Interviewer: Let's start with the two chains. The target is an OB domain-containing protein from Sarcoptiformes, a group of mites, and the sequence may be one domain of it.
Target sequence: MDQSVTQIRDLKHGLKGVNLIAIVLEVGRPNITKEDHEIRTCKIADRSGSINICVWDEPGLHLQPGDICRIVKGYTSLWKGCLTVYTGKVGKIQKIGDYCLVFSEVPNMSDINPEFPQQIPNK
Starting minibinder, 75 residues: QSQFEFLLNVLDMPPGERNHRAMERFGKEIGNEEDEELEDIVVGVFELLAISGDKEAVAQEFLRRFDELKRRRRQ

Co-folded model of the target and the binder:
């Protein structure tokens, strides 16, 4: 399992089957969809960098800064030039420890990358 | 609502909600809303929107791959 763990710095959009080990740095406020699902955007990091992750519903209720988590079968996507990891319906996030992980916030893989197209919806 | 019109609507949404709704709608048709192969199609095809910006082309390609998935599973 550890052989398939990807470094955050190496993530790019459109990946599937993403496995990460990372520490939670920030837990965002929940956003509620029209169908009453809670979505939280959190910031996670490993030794190579940081990235945002979107977590749906109950797993997000239990995340705290300092948690070390394993992401299993996540995917990546771009939204308005920002790269983000998602657990989706297939993936999951599991707490495996706390505060014992070397990490770096830089590069933040979710910073706006001007090399990506910035699509504006038609009116 | 047709599958094509459904796709055009969800492709305007953020990736988490977009992909969730697609997995729900098309996963119900194949009996598994957590199907890994379906998610591969959802992630791979919908990410083309970031490259092209062409929602109609992305929706058509999704339906092509989804139909191919269904055809393979009938065997």
């Amino acid at each position: 399992m550890d052989q398939s763990v990807t470094q955050i710095r190496d993530l790019k959009h459109g990946l599937k089957g993403v496995n990460l080990i990372a520490i939670v740095l920030e837990v965002g406020r929940p956003n509620i969809t029209k169908e009453d699902h809670e979505i939280r955007t959190c910031k996670i990091a490993d030794r190579s960098g940081s990235i945002n992750i979107c977590v749906w519903d109950e797993p997000g209720l239990h995340l705290q800064p300092g948690d070390i988590c394993r992401i299993v079968k996540g995917y990546t996507s771009l939204w308005k030039g920002c790269l983000t990891v998602y657990t989706g319906k297939v993936g999951k996030i599991q707490k495996i420890g706390d505060y014992c992980l070397v990490f770096s916030e830089v590069p933040n893989m979710s910073d706006i990358n001007p090399e990506f197209p910035q699509q504006i919806p038609n009116k | 609502q047709s599958q094509f019109e459904f796709l055009l609507n969800v492709l305007d949404m953020p990736p988490g909600e977009r992909n969730h709704r697609a997995m729900e709608r098309f996963g119900k048709e194949i009996g598994n809303e957590e199907d890994e192969e379906l998610e591969d199609i959802v992630v791979g095809v919908f990410e083309l929107l970031a490259i092209s910006g062409d929602k109609e082309a992305v929706a058509q390609e999704f339906l092509r791959r989804f139909d191919e998935l269904k055809r393979r599973r009938r065997q």

Interviewer: Where does the binder sit?

Designer: On a face built from strands and loops. The target's strands offer Thr33, His37, Ile39, Trp56, Lys73, Tyr75, Ser77, Leu78, Trp79 and Tyr86. Its loops add His13, Gly14, Lys16, Glu35, Lys89, Val90 and a stretch from Pro117 to Lys123. It is a mix of aromatic rings and positive charge. The binder approaches with helices 2 and 3 and the loops beside them. Every structure and every verdict on binding here is computed; none comes from an experiment.

Interviewer: Begin with helix 2. What is the expected binding outcome of asparagine in place of Arg18?

Designer: Probably diminished binding, so Arg18 stays. In the parent sequence Arg18 only grazes the target's Ser77. Asn18 has no steady contact, and the binder's Glu47 loses its hydrogen bond to Ser77. One inference is that the shorter, uncharged side chain cannot reach as far as arginine.

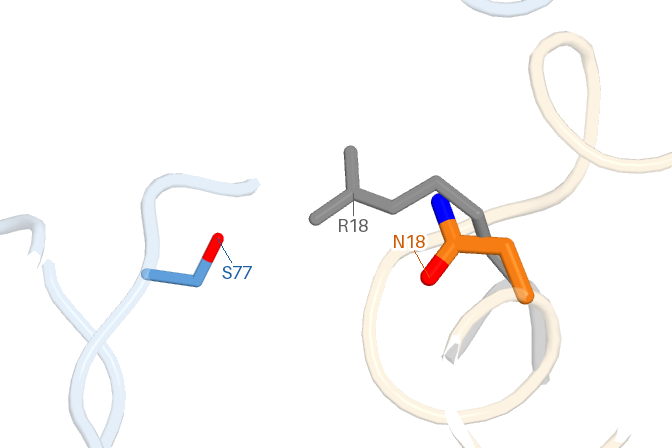
Asparagine in place of the binder's Arg18 (old side chain gray, new one orange), near the target's Ser77 (blue). In every panel, a dashed line is a polar contact in that particular model; a bond that most other predictions lack is treated as absent in the text.

Interviewer: Next, a variant with two changes: leucine in place of Met13 and valine in place of Glu34, both in loops. Is binding to the target predicted to be worse or better?

Designer: Neither; it is predicted to be unchanged, and the parent sequence stays as it was. Residue 13 lightly touches the target's Trp79 as either methionine or leucine. Residue 34 lies against Lys89 as either glutamate or valine. Both swaps keep their contacts, which fits the flat result, though the pair was only judged together.

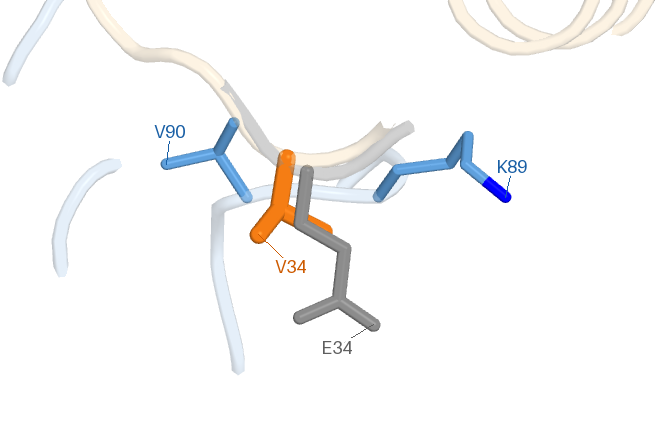
Valine in place of the binder's Glu34, beside the target's Lys89 and Val90.

Interviewer: Does phenylalanine in place of Glu17, on helix 2, give better affinity for the target than the parent sequence has?

Designer: No, much poorer affinity is predicted, and Glu17 remains. Glu17 rests against the target's Thr33 and Trp56. Phe17 keeps Thr33 but exchanges Trp56 for Ile39. Losing the acid's charge may matter here, but the contacts alone don't explain so large a drop.

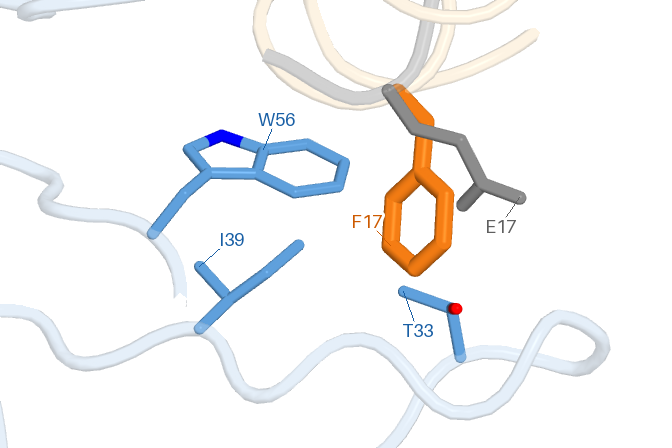
Phenylalanine in place of the binder's Glu17, with the target's Thr33, Ile39 and Trp56.

Interviewer: What is the expected binding outcome of tryptophan in place of Asp35, in the loop before helix 3?

Designer: Probably diminished binding, so the change is dropped. Residue 35 makes only slight contact with the target's Val90, before and after. Around it, Glu39 gains a hydrogen bond to the backbone of Lys89, but Glu33 loses its salt bridge with Lys89 and Glu34 loses its contact there. The inference is that a bulky ring disturbs its acidic neighbours without earning a contact of its own.

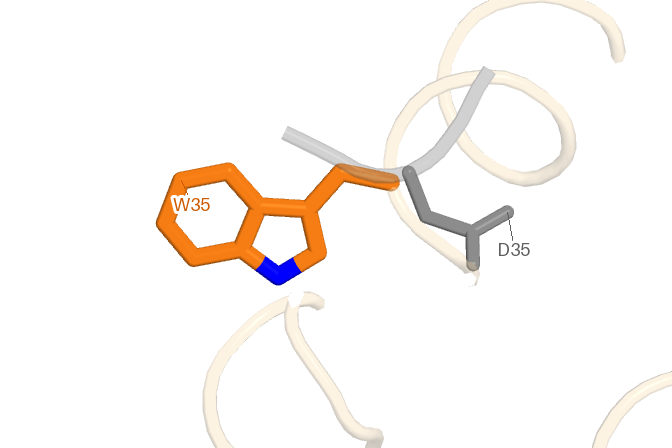
Tryptophan in place of the binder's Asp35, with no target residue close enough to be drawn.

Interviewer: Is binding predicted to be worse or better with glutamine in place of Glu47, on helix 3?

Designer: Worse, by a wide margin in the predictions, and Glu47 stays. It hydrogen-bonds to the target's His13 and Ser77 and to the backbone of Leu78, and lies against Gly14. With Gln47 the model no longer places the binder reliably, so there are no new contacts to read. Glutamine is nearly the same size and still polar, so the missing negative charge is the likely culprit.

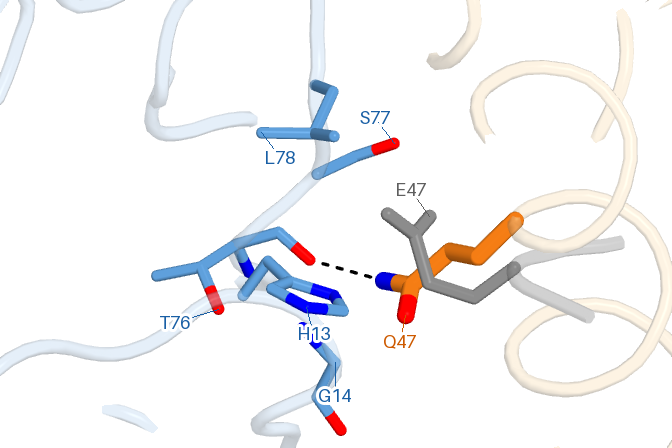
Glutamine in place of the binder's Glu47, with the target's His13, Gly14, Thr76, Ser77 and Leu78.

Interviewer: Now isoleucine in place of Pro15, at the start of helix 2, together with lysine in place of Glu47. Does this variant give better affinity than the parent sequence has?

Designer: No, far poorer affinity is predicted, and neither change is kept. Pro15 sits against the target's Ser77, Trp79 and Tyr86, while Glu47 makes the bonds just described. The variant has no trustworthy placement. Lysine reverses the charge at 47, which plausibly hurts, but the result cannot be divided between the two changes.

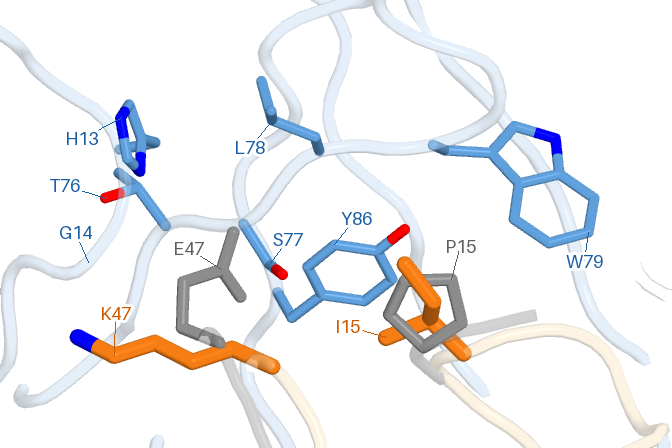
Isoleucine in place of the binder's Pro15 and lysine in place of Glu47, near the target's His13, Ser77, Leu78, Trp79 and Tyr86.

Interviewer: What is the expected binding outcome of tryptophan in place of Lys55, on helix 4?

Designer: Probably improved binding, so the parent sequence now carries Trp55. Lys55 had no steady contact. Trp55 lies against the target's Asn122, and Glu39 gains hydrogen bonds to the backbone of Lys89 and Val90. A reasonable inference is that the large ring covers target surface that lysine left open.

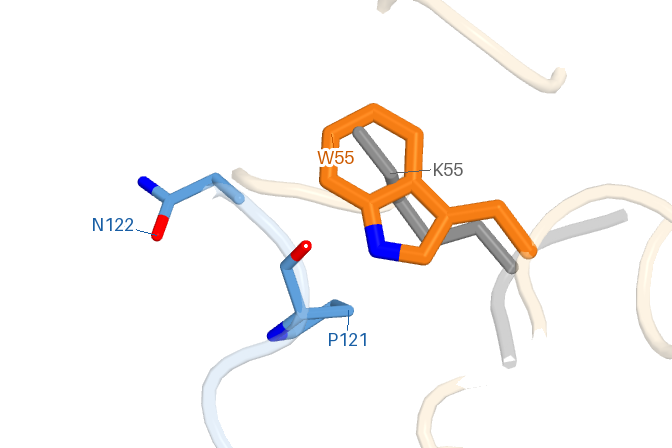
Tryptophan in place of the binder's Lys55, with the target's Pro121 and Asn122.

Interviewer: With Trp55 in place, is binding predicted to be worse or better with leucine in place of Glu33, in the loop before helix 3?

Designer: Worse, and by a lot in the predictions, so Glu33 is retained. It forms a salt bridge with the target's Lys89. The leucine variant has no dependable pose. A greasy side chain is a poor partner for a charged lysine, which may be part of the reason.

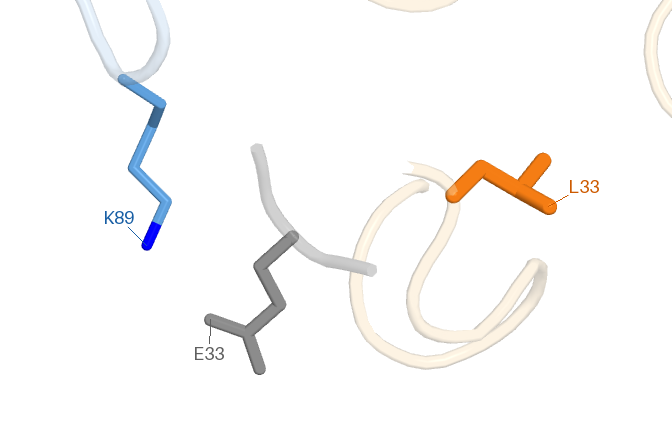
Leucine in place of the binder's Glu33, laid onto the earlier design's pose, near the target's Lys89.

Interviewer: Does glycine in place of Pro15, combined with lysine restored in place of Trp55, give better affinity than the parent sequence has?

Designer: No, much poorer affinity is predicted, and both changes are rejected. Pro15 touches Ser77, Trp79 and Tyr86 on the target, and Trp55 touches Asn122. The variant's placement is too uncertain to interpret. Glycine has no side chain to offer the rings, but lysine at 55 also gives up a contact, so the blame stays shared.

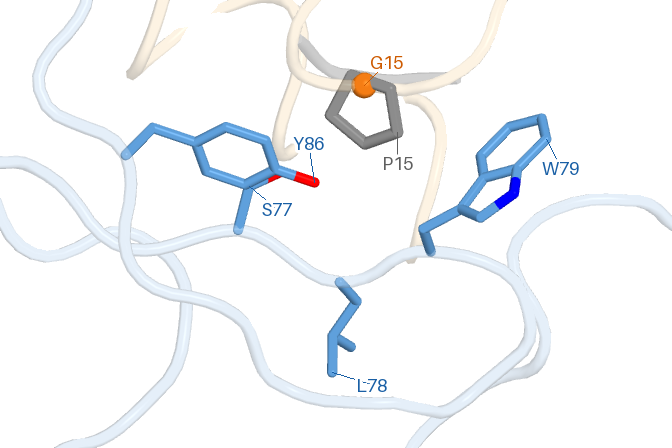
Glycine in place of the binder's Pro15, with the target's Ser77, Leu78, Trp79 and Tyr86.

Interviewer: What is the expected binding outcome of glutamate in place of Asp12, in the loop before helix 2?

Designer: Probably unchanged binding, so Asp12 stays. Asp12 merely brushes the target's Trp79. The longer Glu12 forms a salt bridge with Lys123, and Glu24 gains contact with Lys89. Those gains don't show up in the predicted binding, and the contacts don't say why.

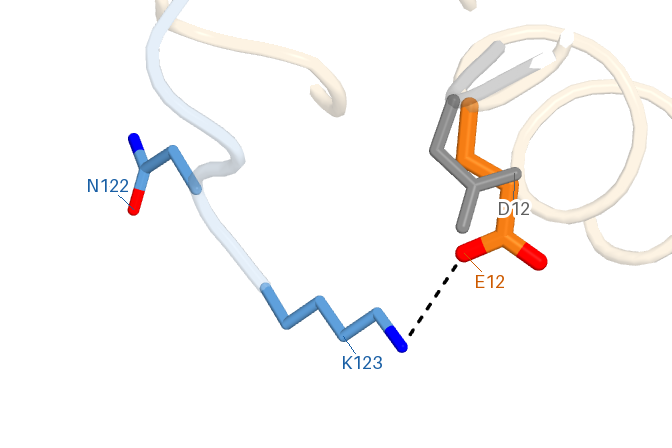
Glutamate in place of the binder's Asp12, near the target's Asn122 and Lys123.

Interviewer: Back to helix 2. Is binding predicted to be worse or better with leucine in place of Arg18?

Designer: Worse, according to the predictions, so arginine holds its place. Leu18 has no steady contact, where Arg18 grazed the target's Ser77. Elsewhere, Glu47 loses its contacts with Ser77, and Val43 loses Gly14. Like asparagine, leucine is shorter than arginine and uncharged, so the same tentative explanation applies.

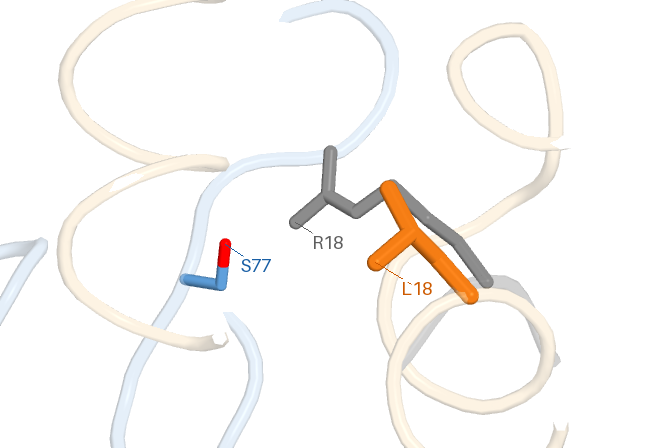
Leucine in place of the binder's Arg18, near the target's Ser77.

Interviewer: Does arginine in place of His20, also on helix 2, give better affinity than the parent sequence has?

Designer: Yes, better affinity is predicted, and Arg20 joins Trp55 in the parent sequence. His20 lay against the target's His37, Trp56 and Lys89. Arg20 keeps Trp56 and Lys89 but gives up His37, and Leu49 loses Pro121. It also brings a positive charge close to Lys89, normally unfavourable. The inference is that arginine's broad, flat end suits Trp56 well enough to compensate.

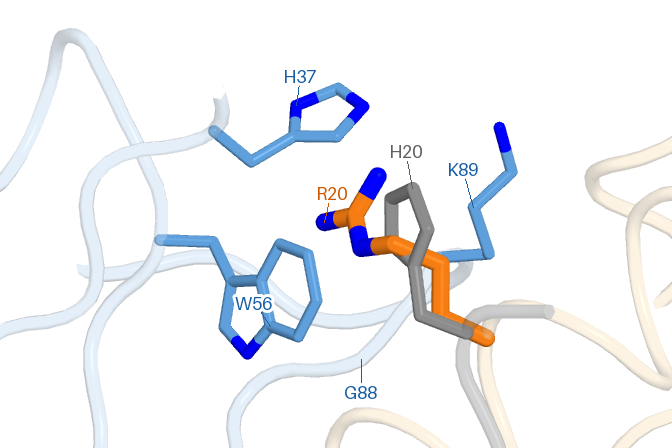
Arginine in place of the binder's His20, with the target's His37, Trp56, Gly88 and Lys89.

Interviewer: What is the expected binding outcome of lysine in place of Pro15 together with leucine in place of Gly16?

Designer: Probably diminished binding, and severely, so both positions revert. Pro15 rests on Ser77, Trp79 and Tyr86, while Gly16 skims Trp56, Tyr75 and Tyr86. The variant has no reliable pose. Larger side chains may crowd this close-fitting spot, but the two changes can't be separated.

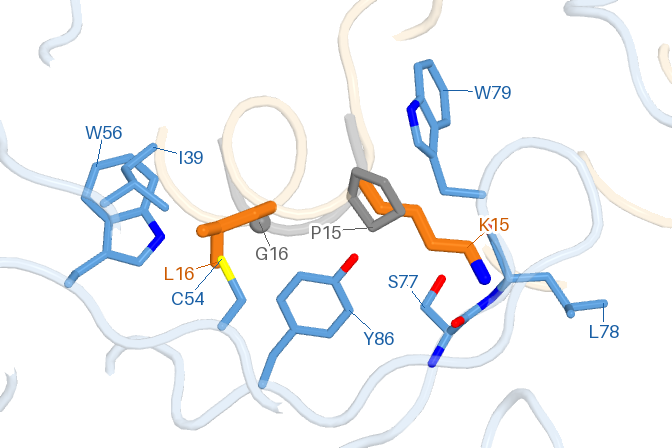
Lysine in place of the binder's Pro15 and leucine in place of Gly16, laid onto the earlier design's pose, near the target's Trp56, Ser77, Trp79 and Tyr86.

Interviewer: Is binding predicted to be worse or better with lysine in place of Gly53, in the loop before helix 4?

Designer: Neither; the prediction is unchanged, and Gly53 stays. Gly53 had a faint contact with the target's Pro121, which Lys53 lacks. Trp55 also loses its hydrogen bond to the Pro121 backbone and its contact with Asn122. Why that costs nothing is not clear from the contacts.

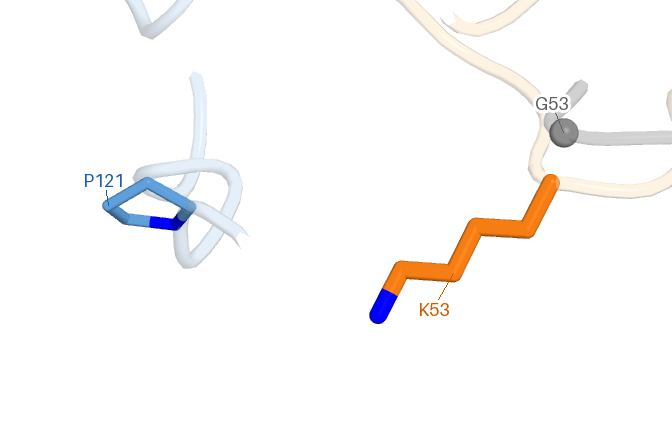
Lysine in place of the binder's Gly53, near the target's Pro121.

Interviewer: Does lysine in place of Arg20 give better affinity than the parent sequence has?

Designer: No, far poorer affinity is predicted, so Arg20 remains. Lys20 hydrogen-bonds to the target's His37 and still touches Trp56, but loses Lys89. Lysine keeps the positive charge without arginine's flat end, so shape may count more than charge here. The size of the drop is still surprising.

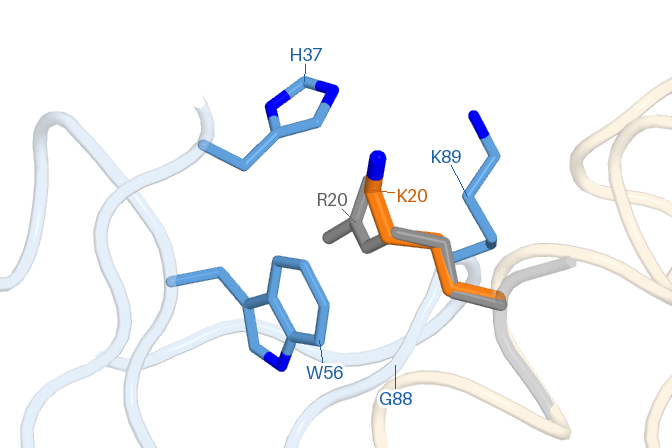
Lysine in place of the binder's Arg20, with the target's His37, Trp56, Gly88 and Lys89.

Interviewer: On helix 3, what is the expected binding outcome of tryptophan in place of Glu39 plus tyrosine in place of Glu47?

Designer: Probably diminished binding, again severely, and both glutamates stay. Glu39 lies against the target's Tyr75 and Val90 and hydrogen-bonds to the backbone of Lys89 and Val90. Glu47 holds His13, Ser77 and the Leu78 backbone. No confident arrangement survives. Two acids are lost at once, a plausible cause that can't be assigned to either alone.

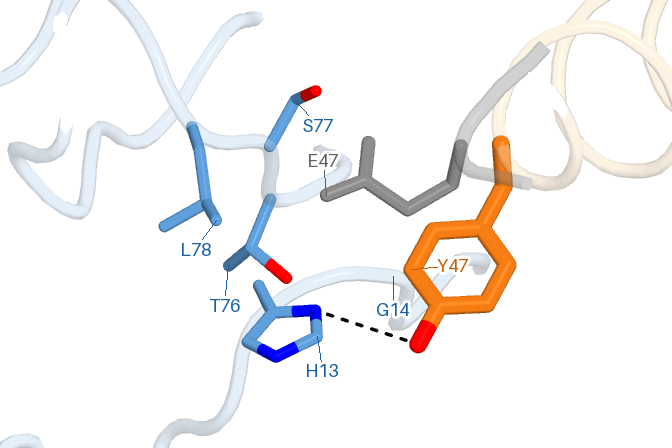
Tyrosine in place of the binder's Glu47, with the target's His13, Gly14, Thr76, Ser77 and Leu78.

Interviewer: Now asparagine in place of Glu33 and aspartate in place of Glu47. Is binding predicted to be worse or better?

Designer: Better, in the predictions, and both changes enter the parent sequence. Asn33 gives up the salt bridge and only lightly meets the target's Lys89. Asp47 keeps its hydrogen bond to His13, gains one to the Gly14 backbone, and loses Ser77 and Leu78. Aspartate preserves the negative charge on a shorter side chain, which may help, but the improvement belongs to the pair.

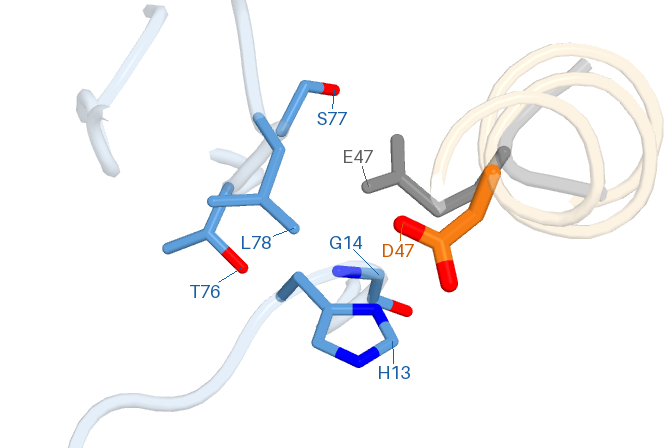
Aspartate in place of the binder's Glu47, with the target's His13, Gly14, Thr76, Ser77 and Leu78.

Interviewer: Does asparagine in place of Pro15, on its own, give better affinity than the parent sequence has?

Designer: No, much poorer affinity is predicted, and proline stays. Its contacts with Ser77, Trp79 and Tyr86 have no readable replacement, because the variant isn't placed with confidence. Here nothing else changes, so the loss does trace to position 15. Asparagine is more polar than proline, a likely mismatch for the two rings.

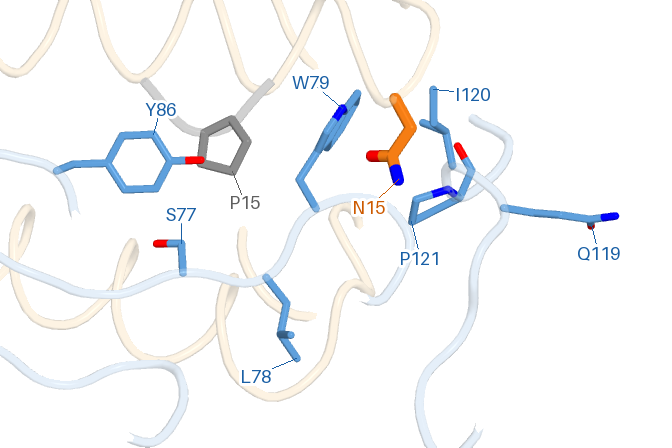
Asparagine in place of the binder's Pro15, laid onto the earlier design's pose, near the target's Ser77, Trp79, Tyr86 and Pro121.

Interviewer: So which design is best overall?

Designer: The parent sequence as it now stands, with Arg20, Asn33, Asp47 and Trp55. It is predicted to bind far better than the starting design.
Final design: QSQFEFLLNVLDMPPGERNRRAMERFGKEIGNNEDEELEDIVVGVFDLLAISGDWEAVAQEFLRRFDELKRRRRQ

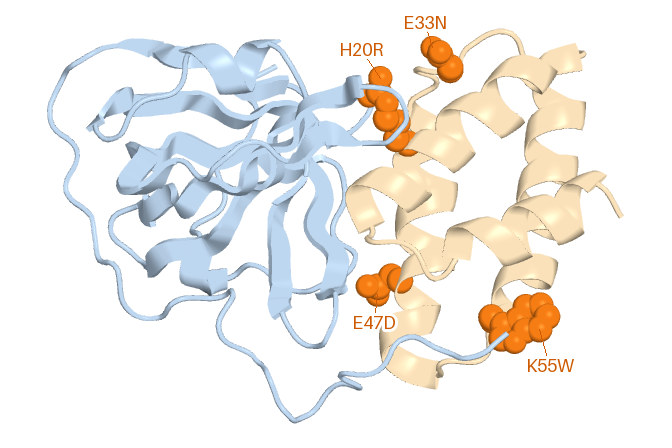
The whole final complex, target pale blue and binder pale orange, with the side chains that differ from the start as orange spheres.

Interviewer: What does this target want from a binder?

Designer: The predictions favor proline at 15, against the target's Trp79 and Tyr86. Every variant without it fares far worse, and asparagine shows this in isolation. They favor an acid at 47, near His13: glutamine alone fails badly, while aspartate sits in an improved pair. Glu17 also looks worth keeping beside Thr33 and Trp56, at least over phenylalanine.

At 20, facing Trp56 and Lys89, arginine is favored over histidine, and lysine is a poor substitute. Arg18 is preferred to asparagine or leucine despite its slight contact. At 33, near Lys89, leucine should be avoided. Asparagine is tolerated alongside Asp47, so polarity may matter more than a full charge. Tryptophan at 55 is favored over lysine, reaching toward Asn122, though its exact contacts there seem flexible.

Avoid a bulky ring at 35, and treat paired replacements of Glu39 and residue 47 with caution. Positions 12 and 53 accept the single changes tried, and 13 and 34 accept theirs together, so they promise less. Above all, an added contact doesn't guarantee a better prediction: Glu12 gains a salt bridge and Lys20 a hydrogen bond, yet neither improves on its parent sequence.